# Side-chain choices in a minibinder against a tRNA methyltransferase

The target was tRNA (guanine-N(7)-)-methyltransferase from Deferribacterales.

Target sequence: MEKEIIRLNIHFEEGFYTFSDQIKSQMRPLTEYTLGNFFTDDKPLNVEIGIGNGEFLCHIAEKRPDEHFIGFEVFRKIFRKAISKVQKKNLSNVKLIQYDASFFVPLLANNTVSNFYVNFPDPWPKKKHNKRRLLKPEFLKIISDKLIPGGKLFIATDHDDYAEEILINLKAVSELKPEFENYFVNELIDYYPTKYYRKFAIKNKVYFFKMVKL

Starting binder: MTVIEQLVEFLKSQKDGDPIVLAILVLKAPAIIEDFKQENPGKSDDEIVELIKKLFKEILEAAK

Folding the sequences together gives this model.
């Protein structure tokens, strides 16, 4: 068994799901199926896409020990820092997945996620790379399908051009209603100010979107 | 049923398996099928399916 697991470059360690090499496949799974609920209890499920070093995820998970947290991060080095942070805090309600969330999220059962968090997604600032942006209408529709009614999507960005695109794309998803009349605010009082956020709040305007599943 | 369809149905039937591992195996299945076919050129699709099911069972057990 260990030989076959090593051959597939998959490593399992109590709540941490990692790959020993770069993700090679661009193949999308069949989209007509889901794998059911990931948890058998009634605890809220929270998902952060692009967790970085895990500062935000660990902070909210520590404050909400009766809720489940799943974090996605593709970059191996920073993902290992997130693992260390979860271990140091002894957080039993956190699972970390080193995989592209755009492929994984569609496999979640519909109406199961209480909150999605997308903090400072890569803006791909060169115009020729904009198609690489995560928060396209298709993906936002998938997020809306996975949210429970009344569930929320939080987005933070410090990139003006991407914020404009996100606004347009959010308006295209009728199942999501904005919490704020103009869709975003530039300060969100109860949103945890990570080291990354504090650095950019000094230098750049930050856009906070908060959407609610109807 | 195709090879991929049989494996997805098999994975769905694994009710006691870790759901994150199940999702990862679904996502990796096309690549795993290609690798097994390359390494076993004389085997039928049914034989390939059974080899991969055995691997999946072992991975799911190891993840417990």

Every structure and binding outcome described here was predicted by computation, and none was measured.

## Helix 2 and the target's aromatic surface

The first variant was K12R/I20M/D35Y/A63R. In the starting binder, Ile20 lay against the target's Tyr17, Phe38, Lys95, Ile97 and Phe104. Binder Lys12 touched target Tyr33, Ala63 touched target Phe12, and Asp35 grazed target Arg7. Edited this way, the binder was predicted to bind less strongly, and the start remained the incumbent. No reliable complex emerged. Flexible methionine may have fitted the hydrophobic site less well than isoleucine, but its effect was not isolated.

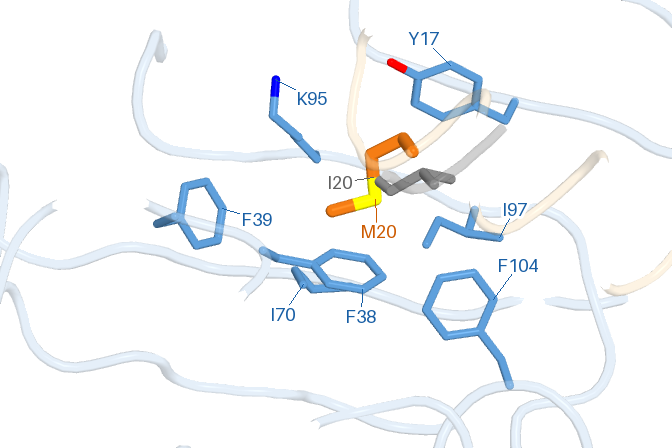
I20M, with the old side chain gray, the new one orange, and target residues including Tyr17, Phe38, Ile97 and Phe104 blue. In every panel, a dashed line is a polar contact in that particular model; only those that persist from model to model count as bonds in the text.

I24K/E58S replaced binder Ile24, which rested on target Tyr17 and Phe19, and Glu58, which touched target Met1. It was likely a large setback. The binder could not be placed with confidence, plausibly because burying a charged lysine among aromatic rings is costly.

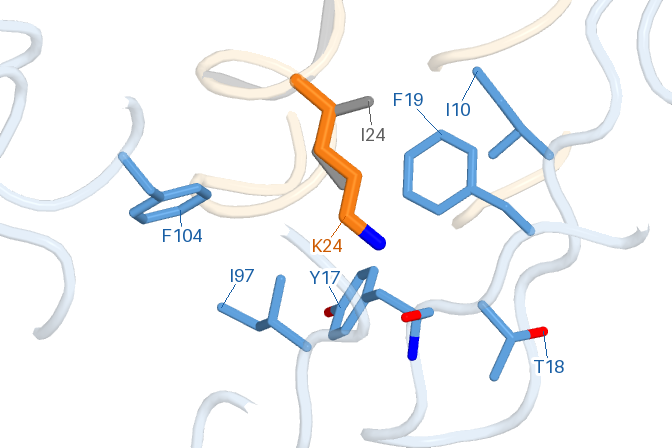
I24K laid onto the incumbent's pose, near target Ile10, Tyr17, Phe19 and Phe104.

V8Y/I20D changed binder Val8, beside target Tyr33, and Ile20, among target Tyr17, Phe38 and their neighbours. Relative to the incumbent, it was predicted to bind far worse. No dependable pose was found. Aspartate probably paid heavily for leaving water in this largely nonpolar site, although the bulkier tyrosine may also have contributed.

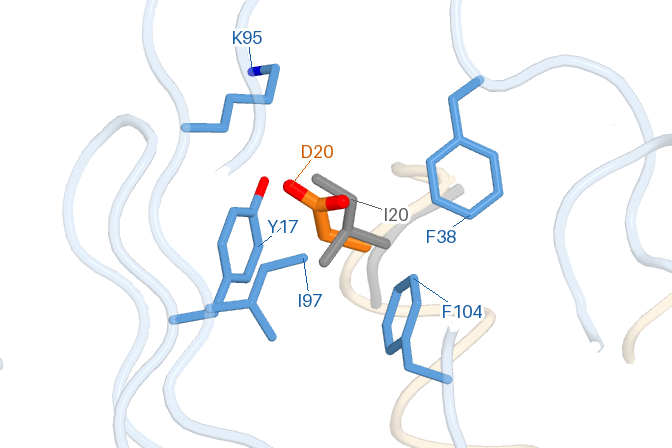
I20D laid onto the incumbent's pose, among target Tyr17, Phe38, Lys95, Ile97 and Phe104.

K12F/D18P/L27A/L55A altered binder Leu27, which contacted target Tyr99, Phe103, Phe104 and Leu107, and Asp18, which hydrogen-bonded to target Tyr17. Binder Lys12 and Leu55 touched target Tyr33 and Glu4, respectively. With these substitutions, predicted binding appeared diminished. The pose was uncertain. Alanine at 27 would be expected to leave a hydrophobic gap, but the blame could not be divided.

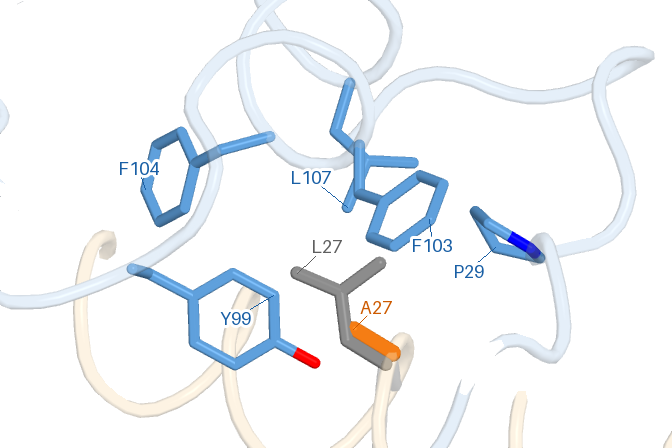
L27A laid onto the incumbent's pose, facing target Tyr99, Phe103, Phe104 and Leu107.

## Helices 2 and 3 and the target's N-terminal region

E58W/I59Y put aromatics on binder helix 3, where Glu58 had touched target Met1 and Ile59 target Phe12. It was likely a wash and was not kept. Binder Tyr59 reached target Leu8 as well as Phe12, while Trp58 found no consistent partner. Extra bulk here seemed to buy little.

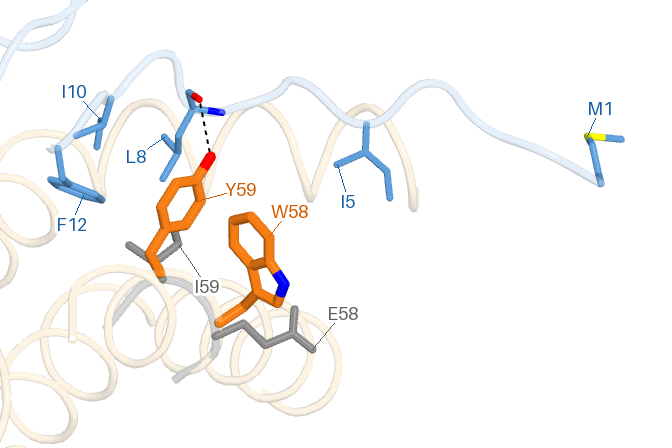
E58W/I59Y beside target Met1, Ile5, Leu8, Ile10 and Phe12.

V21R/L27D/E39M/A63K changed binder Val21, against target Phe12 and Tyr17, and Leu27, in the patch around target Phe103. Binder Glu39 had formed a salt bridge with target Arg7, and Ala63 had touched target Phe12. Compared with the incumbent, modelled binding was far worse. No credible pose remained, probably because charges had replaced nonpolar contacts.

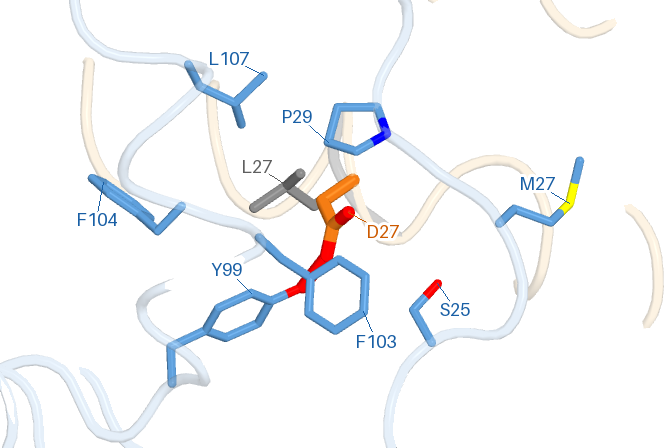
L27D with target residues including Tyr99, Phe103, Phe104 and Leu107.

D35E/L55F lengthened binder Asp35, which grazed target Arg7, and enlarged Leu55, next to target Glu4. In its presence, computed binding appeared essentially unaffected, so the incumbent stayed. Both new side chains reached target Ile5, and Phe55 also met target Leu8, while binder Glu58 lost target Met1. These peripheral contacts may simply have been interchangeable.

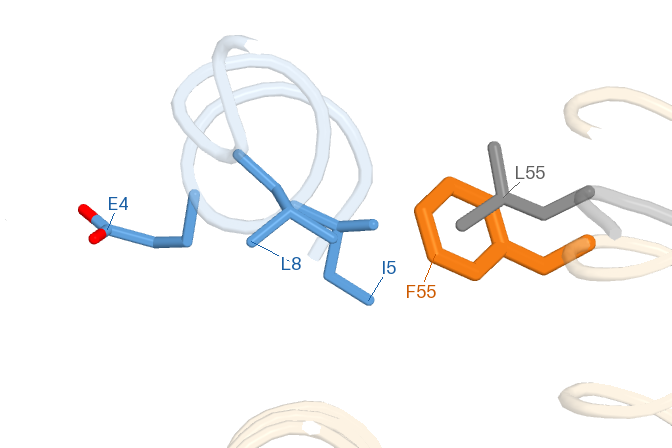
L55F beside target Glu4, Ile5 and Leu8.

P19F/A63V replaced binder Pro19, on target Phe38, and Ala63, on target Phe12. So edited, the binder was expected to bind about as strongly, and the variant was set aside. Binder Phe19 spread across target Leu35 through Phe38, Phe104 and Leu108, and Val63 kept target Phe12. However, binder Val21 and Ile24 lost target Tyr17, and Ile59 lost target Phe12. The local gain was perhaps cancelled by these losses.

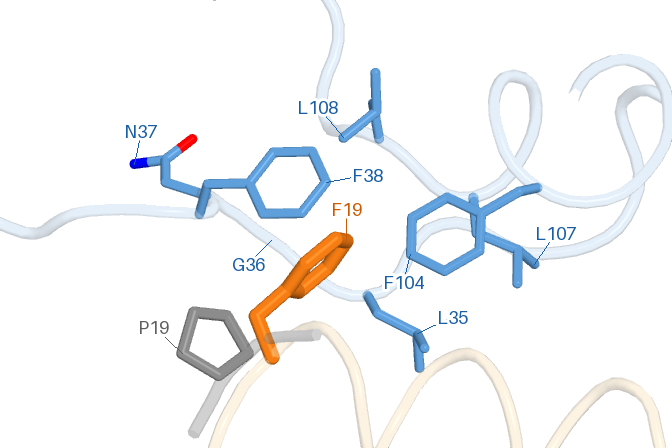
P19F with target residues including Leu35, Phe38, Phe104 and Leu108.

## The middle of helix 2

I4M/I24Y/F36Q/I59T revisited binder Ile24, on target Tyr17 and Phe19. Binder Ile4 had no steady partner, Phe36 brushed target Arg7, and Ile59 touched target Phe12. The variant was likely a large improvement and became the incumbent.

The pose shifted. Binder Tyr24 lay against target Leu8, Ile10, Phe19, Tyr99 and Phe104 and hydrogen-bonded to target Asp21. Binder Met4 reached target Tyr33, Gln36 made no lasting contact, and Thr59 only grazed target Ile10. Binder Lys12 gained target Leu35 and a hydrogen bond to the target's Thr34 backbone, and Ile20 gained target Phe19. Binder Val21, Lys28 and Leu55 lost target Phe12, Phe19 and Glu4, respectively. Tyrosine plausibly suited the site by offering a ring to the hydrophobic surface and a hydroxyl to its polar rim, though it was never tested alone.

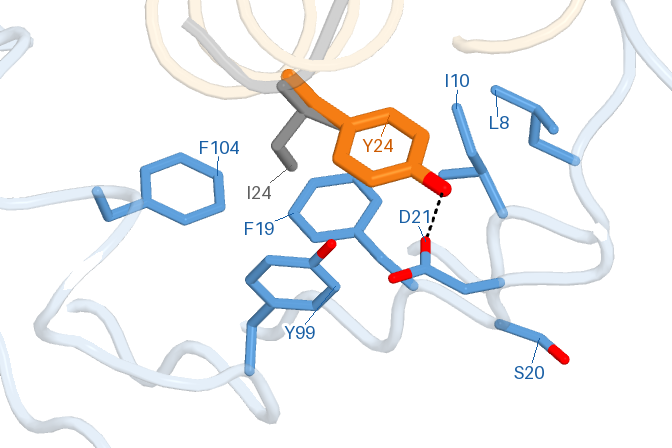
I24Y among target Leu8, Ile10, Phe19, Asp21, Tyr99 and Phe104.

V26L/L27I changed binder Val26, now on target Leu35, and Leu27, on target Tyr99, Phe103 and Leu107. Relative to the incumbent, it was predicted to bind better, and both substitutions were carried forward. Binder Leu26 added target Leu30, Tyr33 and Leu107, and Ile27 added target Phe104, although Lys12 lost its hydrogen bond to the target backbone. Closer hydrophobic fit at either position could explain the gain.

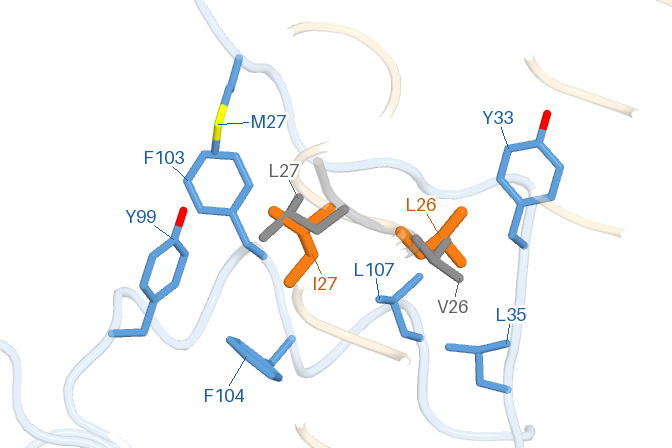
V26L/L27I facing target Tyr33, Leu35, Tyr99, Phe103, Phe104 and Leu107.

## The Asp18 loop and the adjoining binder helix

D18F/L26I replaced binder Asp18, hydrogen-bonded to target Tyr17, and Leu26, which spanned target Leu30, Tyr33, Leu35 and Leu107. With this pair, modelled binding appeared greatly diminished. Binder Phe18 had no stable contact, and Ile26 retained only target Leu35 and Leu107. Binder Lys12 lost target Leu35 and Ala23 lost target Phe38, while Leu55 picked up target Ile6. Trading a hydrogen bond for an unengaged ring may have hurt, as may isoleucine's different branching.

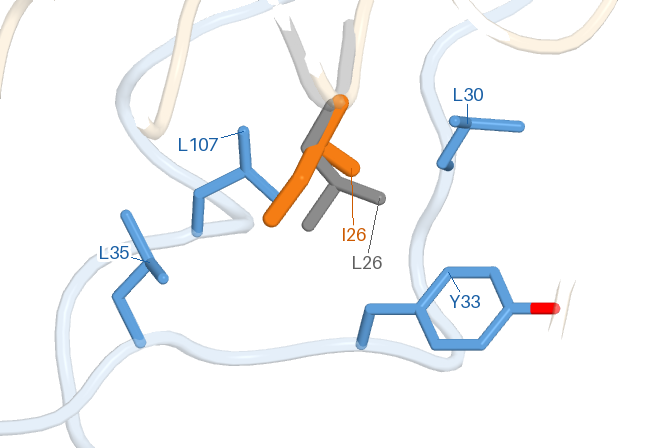
L26I beside target Leu30, Tyr33, Leu35 and Leu107.

D18W/L22I/A23F/A31L again replaced the partner of target Tyr17, and enlarged binder Ala23, which sat against target Phe38 and Phe104. Binder Leu22 skimmed target Leu35, and Ala31 skimmed target Ile23, Ser25 and Met27. With these changes, the binder was predicted to bind much less strongly. It had no trustworthy pose. Phenylalanine may have been too large for the space alanine occupied, although tryptophan at 18 was another suspect.

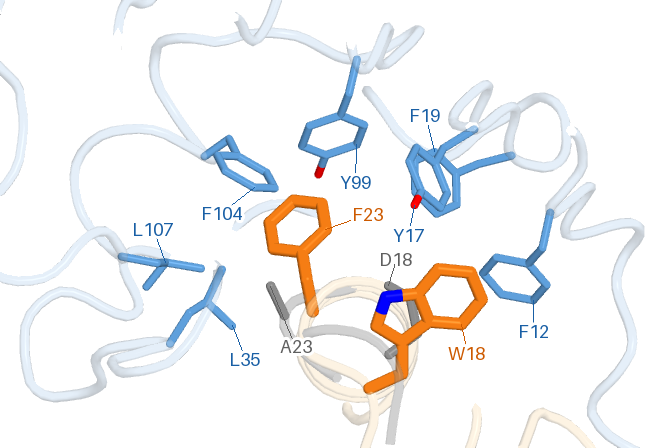
A23F and D18W with target residues including Phe12, Tyr17, Leu35 and Phe104.

V21I/L26V enlarged binder Val21, on target Tyr17, and shortened Leu26, on target Leu30, Tyr33, Leu35 and Leu107. It was likely an improvement and became the incumbent. Binder Ile21 covered target Ile10, Tyr17 and Phe19, while Val26 kept only target Leu35 and Leu107. Binder Lys12 regained its hydrogen bond to target Thr34, Tyr24 gained one to the backbone of target Leu8, and Thr59 touched that same leucine. The added carbon at 21 plausibly improved packing on the target's strands. Leucine's wider reach at 26 seemed dispensable, hinting that L27I had mattered in the earlier pair.

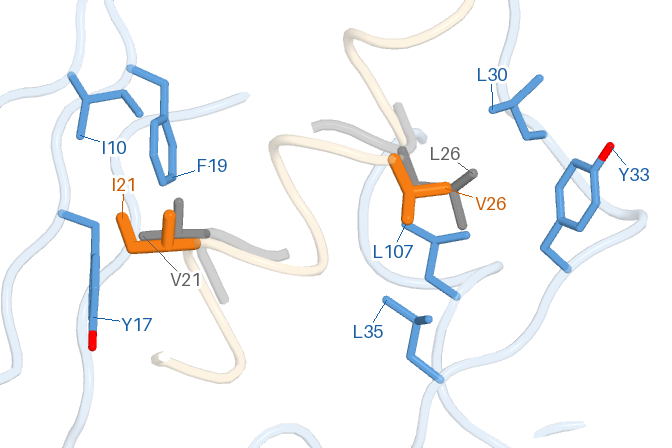
V21I/L26V with target residues including Ile10, Tyr17, Phe19, Leu35 and Leu107.

P19M/I20L/K28R/K43N changed binder Pro19, on target Phe38 and Phe39, and Ile20, on target Tyr17, Phe19, Phe38 and Ile97. Binder Lys28 formed a salt bridge with target Asp21, while Lys43 had no steady partner. Against the incumbent, predicted binding was worse. Binder Met19 exchanged target Phe39 for Leu35, and Leu20 exchanged target Phe19 for Lys95. Binder Arg28 hydrogen-bonded to the target's Leu8 backbone but lacked the salt bridge, and Asn43 stayed unengaged. Binder Lys12 lost its hydrogen bond and Ala23 lost target Phe38, though Ile27 gained target Tyr99. Poorer fit against the aromatic rings was one possible cause.

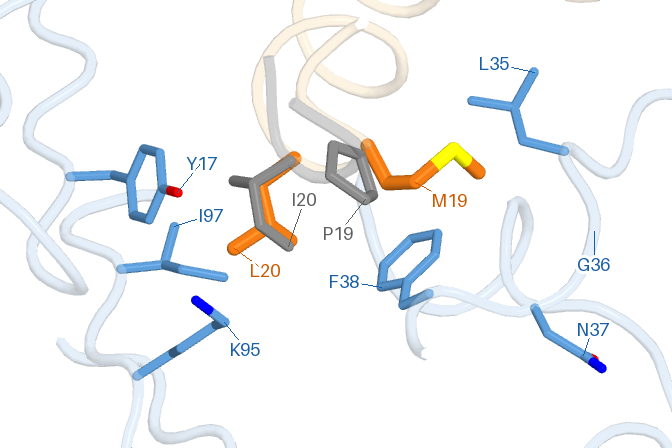
P19M and I20L near target Tyr17, Leu35, Phe38, Lys95 and Ile97.

D18I/K28R/N40Q/L51I altered the binder's Asp18 and Lys28, polar partners of target Tyr17 and Asp21, along with its Asn40 and Leu51, which lacked regular target contacts. In their presence, computed binding appeared about the same, and the incumbent was retained. Binder Ile18 lay on target Phe12 and Tyr17, and Arg28 kept the salt bridge while reaching target Met27. Binder Ala31 also gained target Met27 and Ile27 gained target Tyr99, while Gln40 and Ile51 remained uninvolved. The hydrogen bond at 18 thus seemed replaceable, perhaps by packing, and arginine at 28 seemed tolerable.

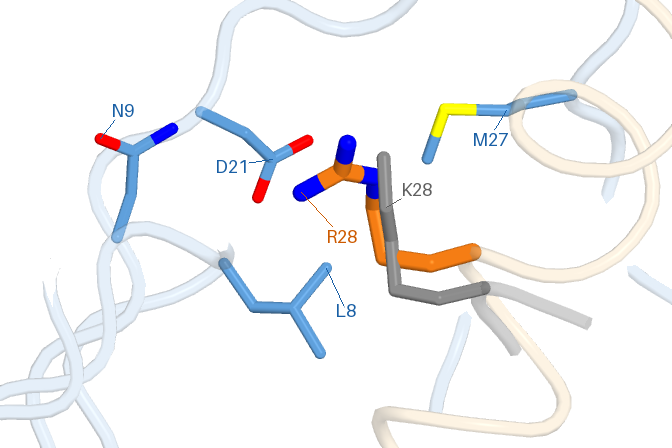
K28R beside target Leu8, Asn9, Asp21 and Met27.

## The whole interface

The best design carried I4M/V21I/I24Y/L27I/F36Q/I59T. It was predicted to bind far better than the start, with a confidently modelled interface.

Final binder: MTVMEQLVEFLKSQKDGDPIILAYLVIKAPAIIEDQKQENPGKSDDEIVELIKKLFKETLEAAK

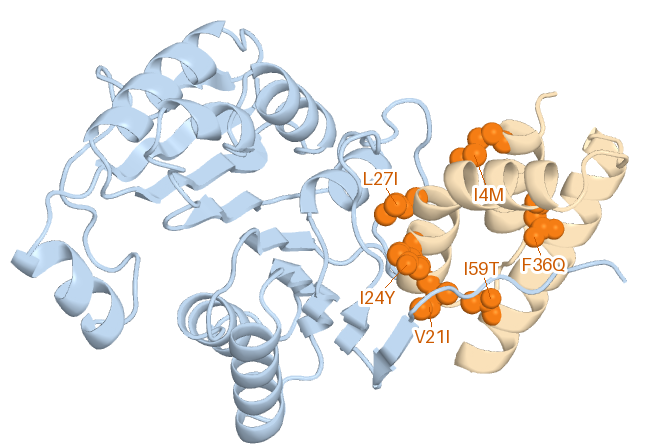
The final complex, with the target pale blue, the binder pale orange, and side chains that differ from the start as orange spheres.

The predictions favored a hydrophobic face on binder helix 2. Isoleucines at 20 and 21 covered target Tyr17 and Phe19, and isoleucine at 27 met target Phe103, Phe104 and Leu107. Between them, tyrosine at 24 combined aromatic packing with hydrogen bonds to target Asp21 and the Leu8 backbone. Small residues, alanine at 23 and valine at 26, completed the face. At the rim, the favored binder had a positive charge at 28 for target Asp21, Lys12 for the target's Thr34 backbone, Met4 and Val8 on target Tyr33, and a residue at 18 that engaged target Tyr17.

The predictions disfavored variants with charges at binder positions 20, 21, 24 or 27, methionine or leucine at 20, alanine at 27, or large aromatics at 18 or 23, though each came with other substitutions. Added bulk on helix 3 brought no predicted benefit.